# Covering an Arginine-Rimmed Hydrophobic Patch on a PTS EIIA Type-2 Protein

The surface covered by this binder is greasy in the middle and charged around the edge. Leucines, an alanine and a serine on the target's helices lie beside a loop that offers another leucine and a phenylalanine. Arginines sit around this patch, and a second loop, with a proline and an aspartate, closes one side. The target is a PTS EIIA type-2 domain-containing protein from Sutterella, and the sequence shown may be one domain of it. The binder is a 92-residue minibinder. All structures and rankings here come from computation; none of the binding has been measured.

Target sequence: MNKLSTYITLEAVRLDLNLSSLKRLFEEAGLALESAYGIPHDEAFTALNERERLGSTALGFGCAVPHARLTGLEEPAVVLLRTLEPLKVPSPDKTGAQLFIVILAPEDGADDHLELLRETAELFSDAEARETLLKASTPVEVCEFLTHWETAQTAAAQ

Starting binder sequence: DEEKESLKIEVKRLIIEIKSAIAQLEEMIKEGSSSKEIEKLRLVIVLKLIELKDIVFENGDDSEEIKEEVQGLEEEVEKIVEKRDEEERRRR

Backbone model:
Amino acid sequence: MNKLSTYITLEAVRLDLNLSSLKRLFEEAGLALESAYGIPHDEAFTALNERERLGSTALGFGCAVPHARLTGLEEPAVVLLRTLEPLKVPSPDKTGAQLFIVILAPEDGADDHLELLRETAELFSDAEARETLLKASTPVEVCEFLTHWETAQTAAAQ
Amino acid sequence: DEEKESLKIEVKRLIIEIKSAIAQLEEMIKEGSSSKEIEKLRLVIVLKLIELKDIVFENGDDSEEIKEEVQGLEEEVEKIVEKRDEEERRRR
Repeated sequence: MNKLSTYITLEAVRLDLNLSSLKRLFEEAGLALESAYGIPHDEAFTALNERERLGSTALGFGCAVPHARLTGLEEPAVVLLRTLEPLKVPSPDKTGAQLFIVILAPEDGADDHLELLRETAELFSDAEARETLLKASTPVEVCEFLTHWETAQTAAAQ
Repeated sequence: DEEKESLKIEVKRLIIEIKSAIAQLEEMIKEGSSSKEIEKLRLVIVLKLIELKDIVFENGDDSEEIKEEVQGLEEEVEKIVEKRDEEERRRR
């Protein structure tokens, strides 16, 4: 079982967001993180916004992995957001970003969030996974897909 | 200072990994590997660049030479992706 599905609950999935800027995305991410996990939304927003100033987290394929460390967290917190239209953000293939997996990590948990970032990149490298996530109608569909999705490491072992 | 030296070693290791992956990506494109395989490796490279940028910027500006190398690697990947995307559009 992949790690992403263990961190992304129904409350952590936001689809069809009608917004046009990355700051608005981070505001929505903060609200989702607060609703799902009780993390103060203004602290989440600030951490994400400050990290983005250090460099883009867009991966290409219309996908991005916004992430930041947050003081006071004991474990990573993850939300998945999808916008109605791709946001114009710097990206390596100029596709902007429409799918976002947002990760907050503890200050002292250096390696845990790296595994989530690697899994996220692997998920978004799978064209069928991207298409499924873009077409999903409900958060339940997203969570069910993630639960059954296999990493390349797990698939190779079979 | 030991923490600083350990991070410099990790950064250099990661740069070597990125350079190796870029060379592999170029080879796969030359060999005509599937678009799926090429996109998978490109994404791994982009993620490693993101991780590298996190390490470099979290530790301040004492690695100016490394910052320039990171920027160069990002530009190299962008040019490879751009060339591949143009080629795919022509085939359509």

Binder helix 2 does most of the work. Its L43, V46 and L47 cover the greasy center, around target residues L59, F61, L117 and A121. Its acids face target arginines: E39 pairs with R130, E51 with R118 and D54 with R51. Binder helix 3 reaches the loop around target P92 and D93. This starting design is the first lead, and each mutant below is compared with the lead of its moment.

## E51→R

Binder E51, on helix 2, rests against target L114 and forms a salt bridge with target R118. The change to arginine reverses its charge. The mutant ranks level with the current lead, which stays in place. In the model the salt bridge is gone and R51 sits close to target R69, another positive charge. That should be unfavorable, so the contacts do not explain why the ranking holds.

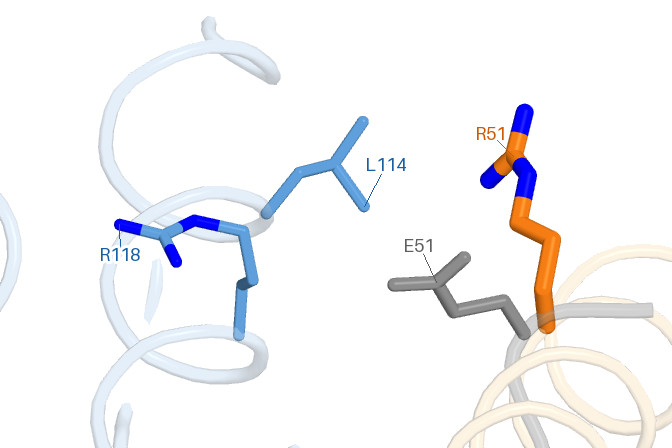
Binder E51→R, with the old side chain gray, the new one orange and target residues L114 and R118 blue. In every panel, a dashed line is a polar contact in that particular model; some don't hold up in repeat predictions, and the text doesn't count them.

## E78→I

Binder E78 is on helix 3, at the edge of the interface, where it only grazes target P92. Isoleucine swaps the charge for a greasy side chain. The prediction separates this mutant from the lead by nothing meaningful, and the lead is kept. I78 makes no lasting contact with the target. Probably little changes because little was there to lose.

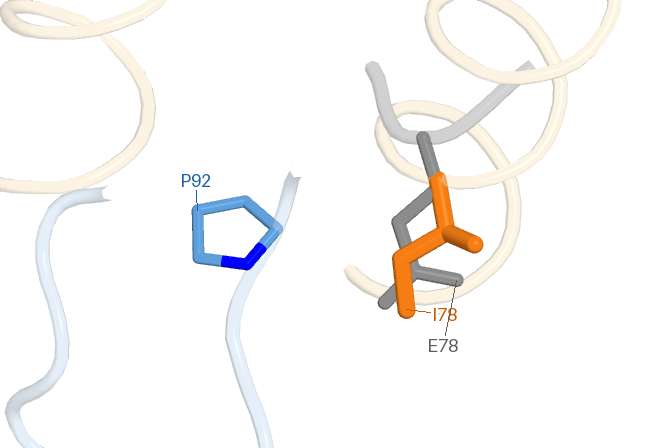
Binder E78→I beside target P92.

## E78→Y

The same binder residue, with the same light touch on target P92, now becomes tyrosine, a large aromatic. Again the ranking is about even, and the lead does not change. Y78 does lie against target S91 and P92, so it gains contact that isoleucine did not. The likely reading is that extra contact at this edge counts for little in the prediction.

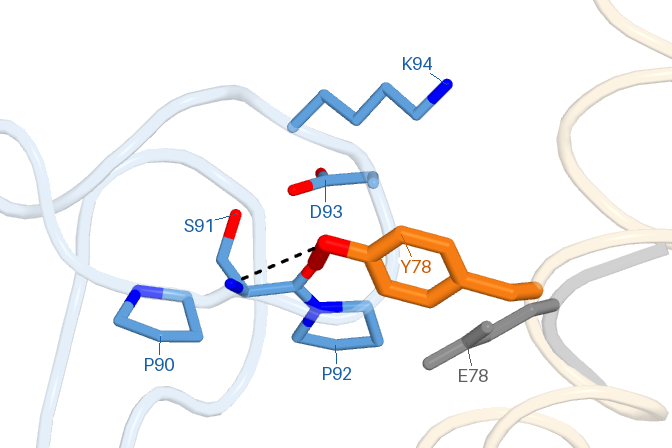
Binder E78→Y near the target loop from P90 to K94.

## E82→R

Binder E82, also on helix 3, forms a salt bridge with target K94. Arginine replaces its negative charge with a positive one. The mutant comes out neither ahead nor behind, and the current lead remains. R82 has no stable partner on the target, and binder E51 loses its contact with target L114. The salt bridge with K94 probably contributes little to the predicted binding.

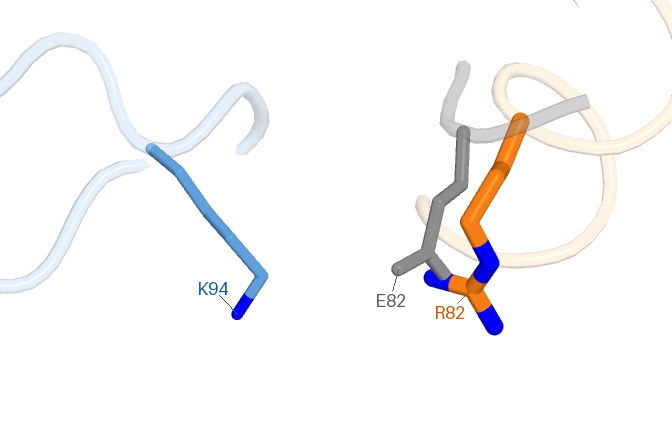
Binder E82→R facing target K94.

## E39→L

Binder E39, on helix 2, lies against target F61 and pairs with target R130. Leucine keeps some bulk but drops the charge. This mutant matches the lead in rank and does not replace it. L39 still covers F61, while the salt bridge with R130 disappears and binder L47 loses its contact with target A121. The retained greasy contact may offset the lost charge pair.

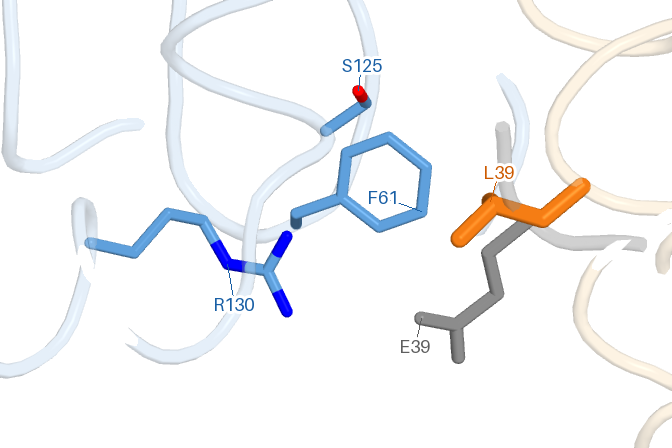
Binder E39→L among target residues F61, S125 and R130.

## E58→D

Binder E58, near the end of helix 2, makes only a glancing contact with target R69. Aspartate has the same charge on a shorter side chain. The ranking is essentially unchanged, so the lead stands. D58 sits against R69 and forms a salt bridge with it. The contacts look richer than before, and nothing in them explains why the rank fails to follow.

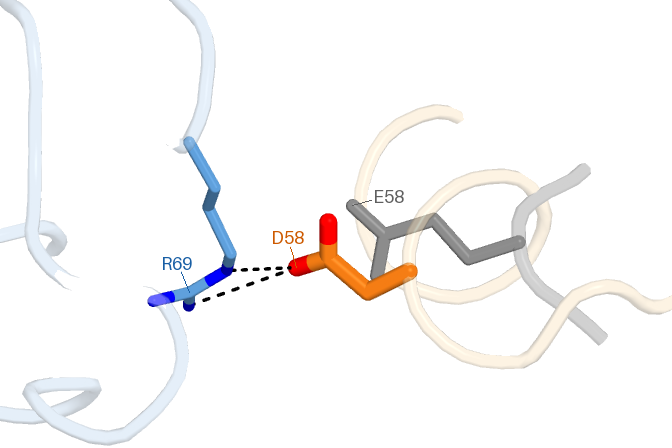
Binder E58→D next to target R69.

## L43→D

Binder L43, in the middle of helix 2, touches target L59, F61, A121 and S125. Aspartate is smaller and negatively charged. This mutant ranks lower than the current lead, which is retained. The model no longer places the complex reliably, so no new contacts can be read from it. The likely reason is that a charge is poorly suited to a spot lined mostly by nonpolar side chains.

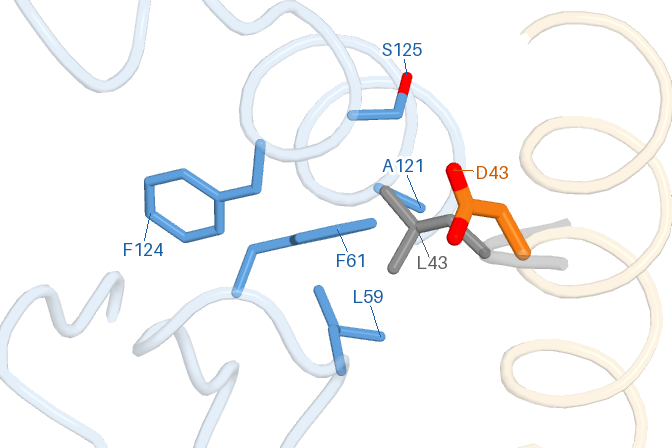
Binder L43→D amid target residues L59, F61, A121, F124 and S125.

## E82→Q

Back on helix 3, binder E82 and its salt bridge with target K94 are the subject again. Glutamine is close to glutamate in size but carries no charge. The result is another near tie, and the lead carries on. Q82 holds no steady contact with the target, and binder E51 again loses its touch on target L114. As with arginine here, the K94 pairing appears dispensable in the prediction.

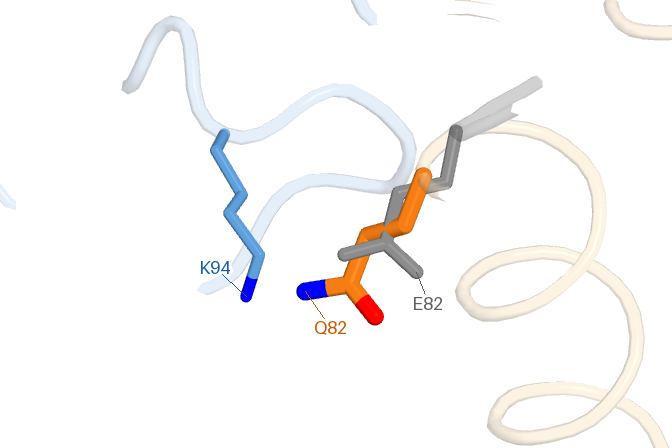
Binder E82→Q facing target K94.

## E51→L

Binder E51 still rests on target L114 and pairs with target R118. Leucine removes the charge and leaves a greasy side chain. This mutant comes out ahead in the prediction and becomes the current lead. L51 touches target L114 and L117 only lightly, and the salt bridge is gone. A nonpolar side chain may simply suit the neighborhood of these two leucines better than a charge of either sign, though such light contacts make this a tentative explanation.

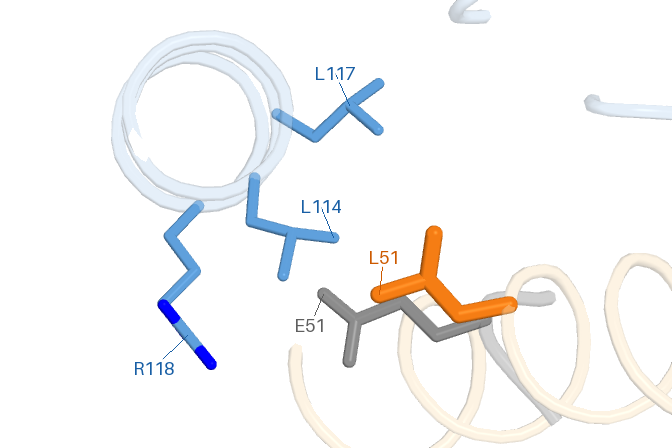
Binder E51→L near target residues L114, L117 and R118.

## F57→H

Binder F57 is near the end of helix 2. It leaned on target L54 in the starting design, but in the current lead it has no stable contact. Histidine is also aromatic, but smaller and more polar. The mutant ranks higher and is carried forward as the new lead, now with both L51 and H57. H57 rests against L54. A smaller, more polar ring may fit this spot better than phenylalanine.

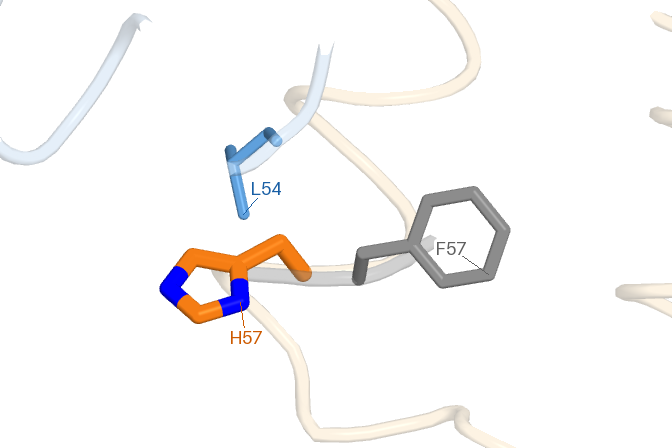
Binder F57→H beside target L54.

## K53→V

Binder K53, on helix 2, makes slight contact with target L54 and G55. Valine is shorter, uncharged and nonpolar. The prediction puts this mutant level with the lead, which is unchanged. V53 sits more firmly against L54, and the backbone of binder I50 gains a hydrogen bond to target R51. These gains do not show in the ranking, and the contacts do not say why.

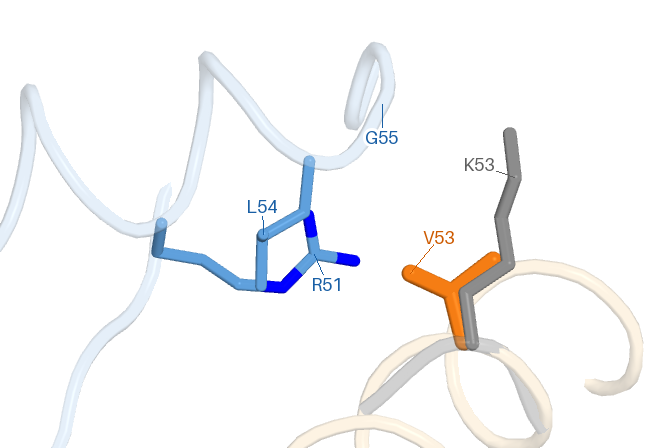
Binder K53→V near target residues R51, L54 and G55.

## L43→V

In the current lead, binder L43 touches target L59, F61, F124 and S125. Valine is nonpolar too, but smaller. This mutant comes out ahead, and the lead now carries L51, H57 and V43. V43 keeps L59, F61 and S125, and touches A121 in place of F124. Together with the aspartate result, this suggests a position that wants a nonpolar side chain, with the smaller one fitting better.

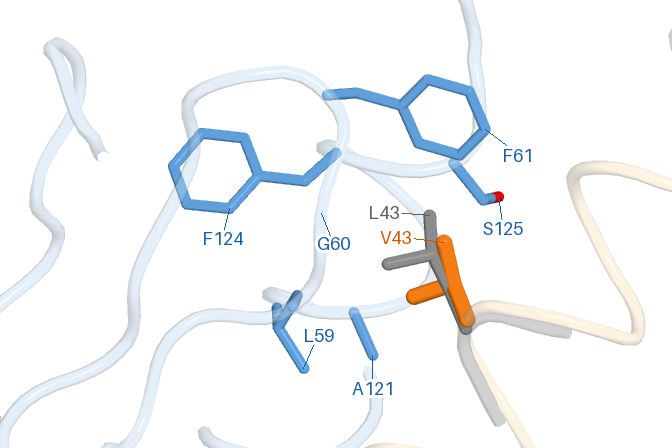
Binder L43→V among target residues L59, G60, F61, A121, F124 and S125.

## D54→Q

Binder D54, on helix 2, forms a salt bridge with target R51 and a hydrogen bond with target H67. Glutamine is longer and uncharged. The mutant falls behind in the prediction, and the lead is kept. Q54 still hydrogen-bonds to both R51 and H67, but the salt bridge is lost. Elsewhere, binder L47 gains target L59, while R42 loses its packing against D93, L51 its touch on L114 and E58 its salt bridge with R69. The missing negative charge opposite R51 is a likely cause, though the wider losses may share in it.

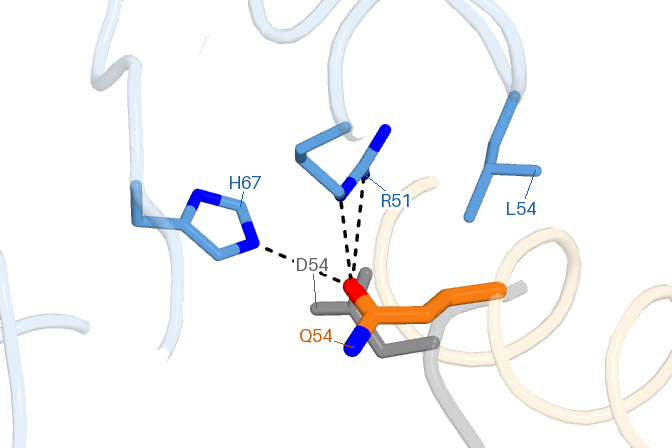
Binder D54→Q near target residues R51, L54 and H67.

## A23→G

Binder A23 is on helix 1 and has no stable contact with the target. Glycine removes its small side chain. The ranking barely moves, and the lead remains. G23 has no target contact either, which probably explains the indifference.

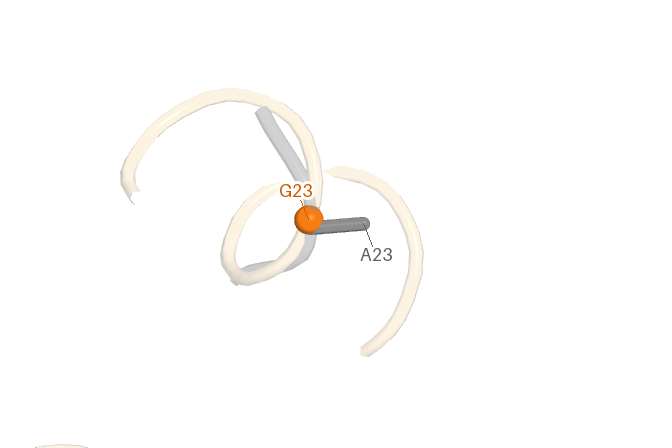
Binder A23→G, with no target residue close enough to be drawn.

## I9→A

Binder I9, also on helix 1, likewise has no stable target contact. Alanine trims away most of its side chain. This mutant ranks about even with the lead, which is retained. A9 does not reach the target, so the interface offers little reason for a shift.

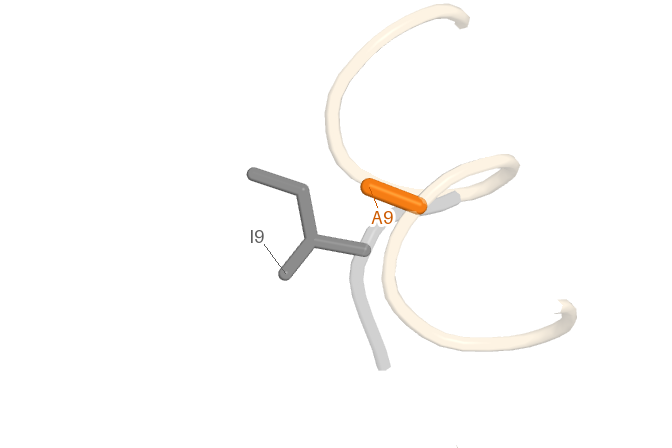
Binder I9→A, with no target residue close enough to be drawn.

## R42→V

Binder R42, on helix 2, lies against target F61 and D93 and forms a salt bridge with D93. Valine is shorter and has no charge. The prediction finds no real difference, and the lead is not replaced. V42 keeps its contact with F61 but gives up D93. The shared contact with F61 may matter more here than the salt bridge.

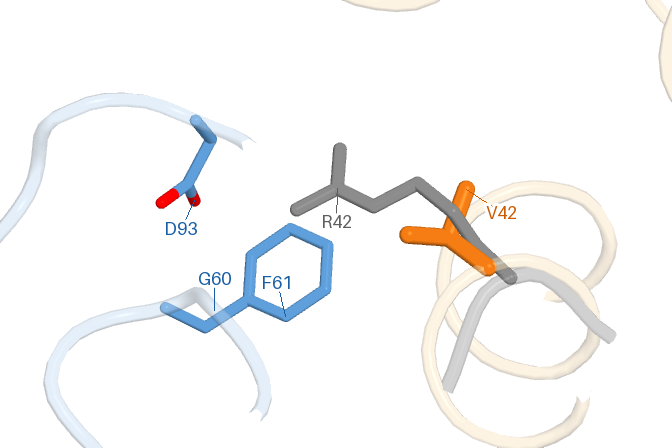
Binder R42→V near target residues G60, F61 and D93.

## The overall best design

The best design is the lead carrying E51→L, F57→H and L43→V. It ranks far higher than the starting design, and its interface is predicted with confidence.

Final binder sequence: DEEKESLKIEVKRLIIEIKSAIAQLEEMIKEGSSSKEIEKLRVVIVLKLILLKDIVHENGDDSEEIKEEVQGLEEEVEKIVEKRDEEERRRR

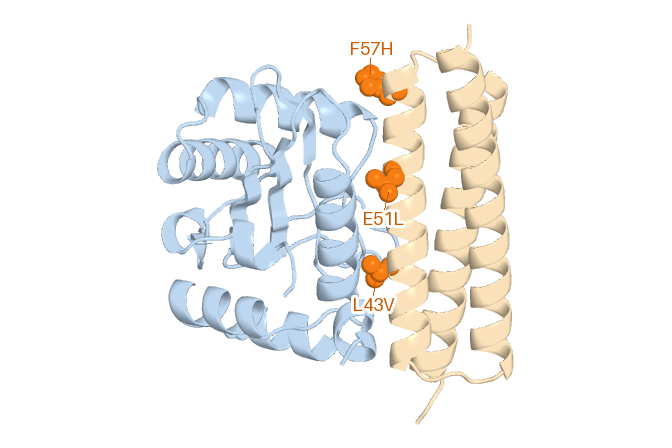
The whole final complex, target pale blue and binder pale orange, with the side chains that differ from the start shown as orange spheres.

## What this target wants from a binder

The predictions favor a helix that lays small or medium nonpolar side chains over the greasy center and keeps an acid at the right point on the rim. Position 43 is the clearest case: valine ranks above leucine, and aspartate ranks below it. At 51, leucine is favored over glutamate, while arginine only equals glutamate. At 57, histidine is favored over phenylalanine, though no other residue was tried there.

Position 54 calls for a negative charge facing target R51. Glutamine keeps the hydrogen bonds and still ranks lower. Not every salt bridge carries such weight: those from binder E39, R42 and E82 can each be lost without a clear change in rank. At 39 and 42, the nonpolar replacements keep their contact with target F61, which may be what matters there.

Helix 3 positions 78 and 82 tolerate varied side chains, and new contact at that edge brings no predicted gain. The two helix 1 positions tried, 9 and 23, are equally forgiving. Binder V46, L47 and I50 also touch the target in the final model, but they were never varied, so their importance remains open.

The main things to avoid are a charge at 43 and the loss of the acid at 54. A longer list of contacts is also a poor guide by itself, since several mutants gain contacts without ranking higher.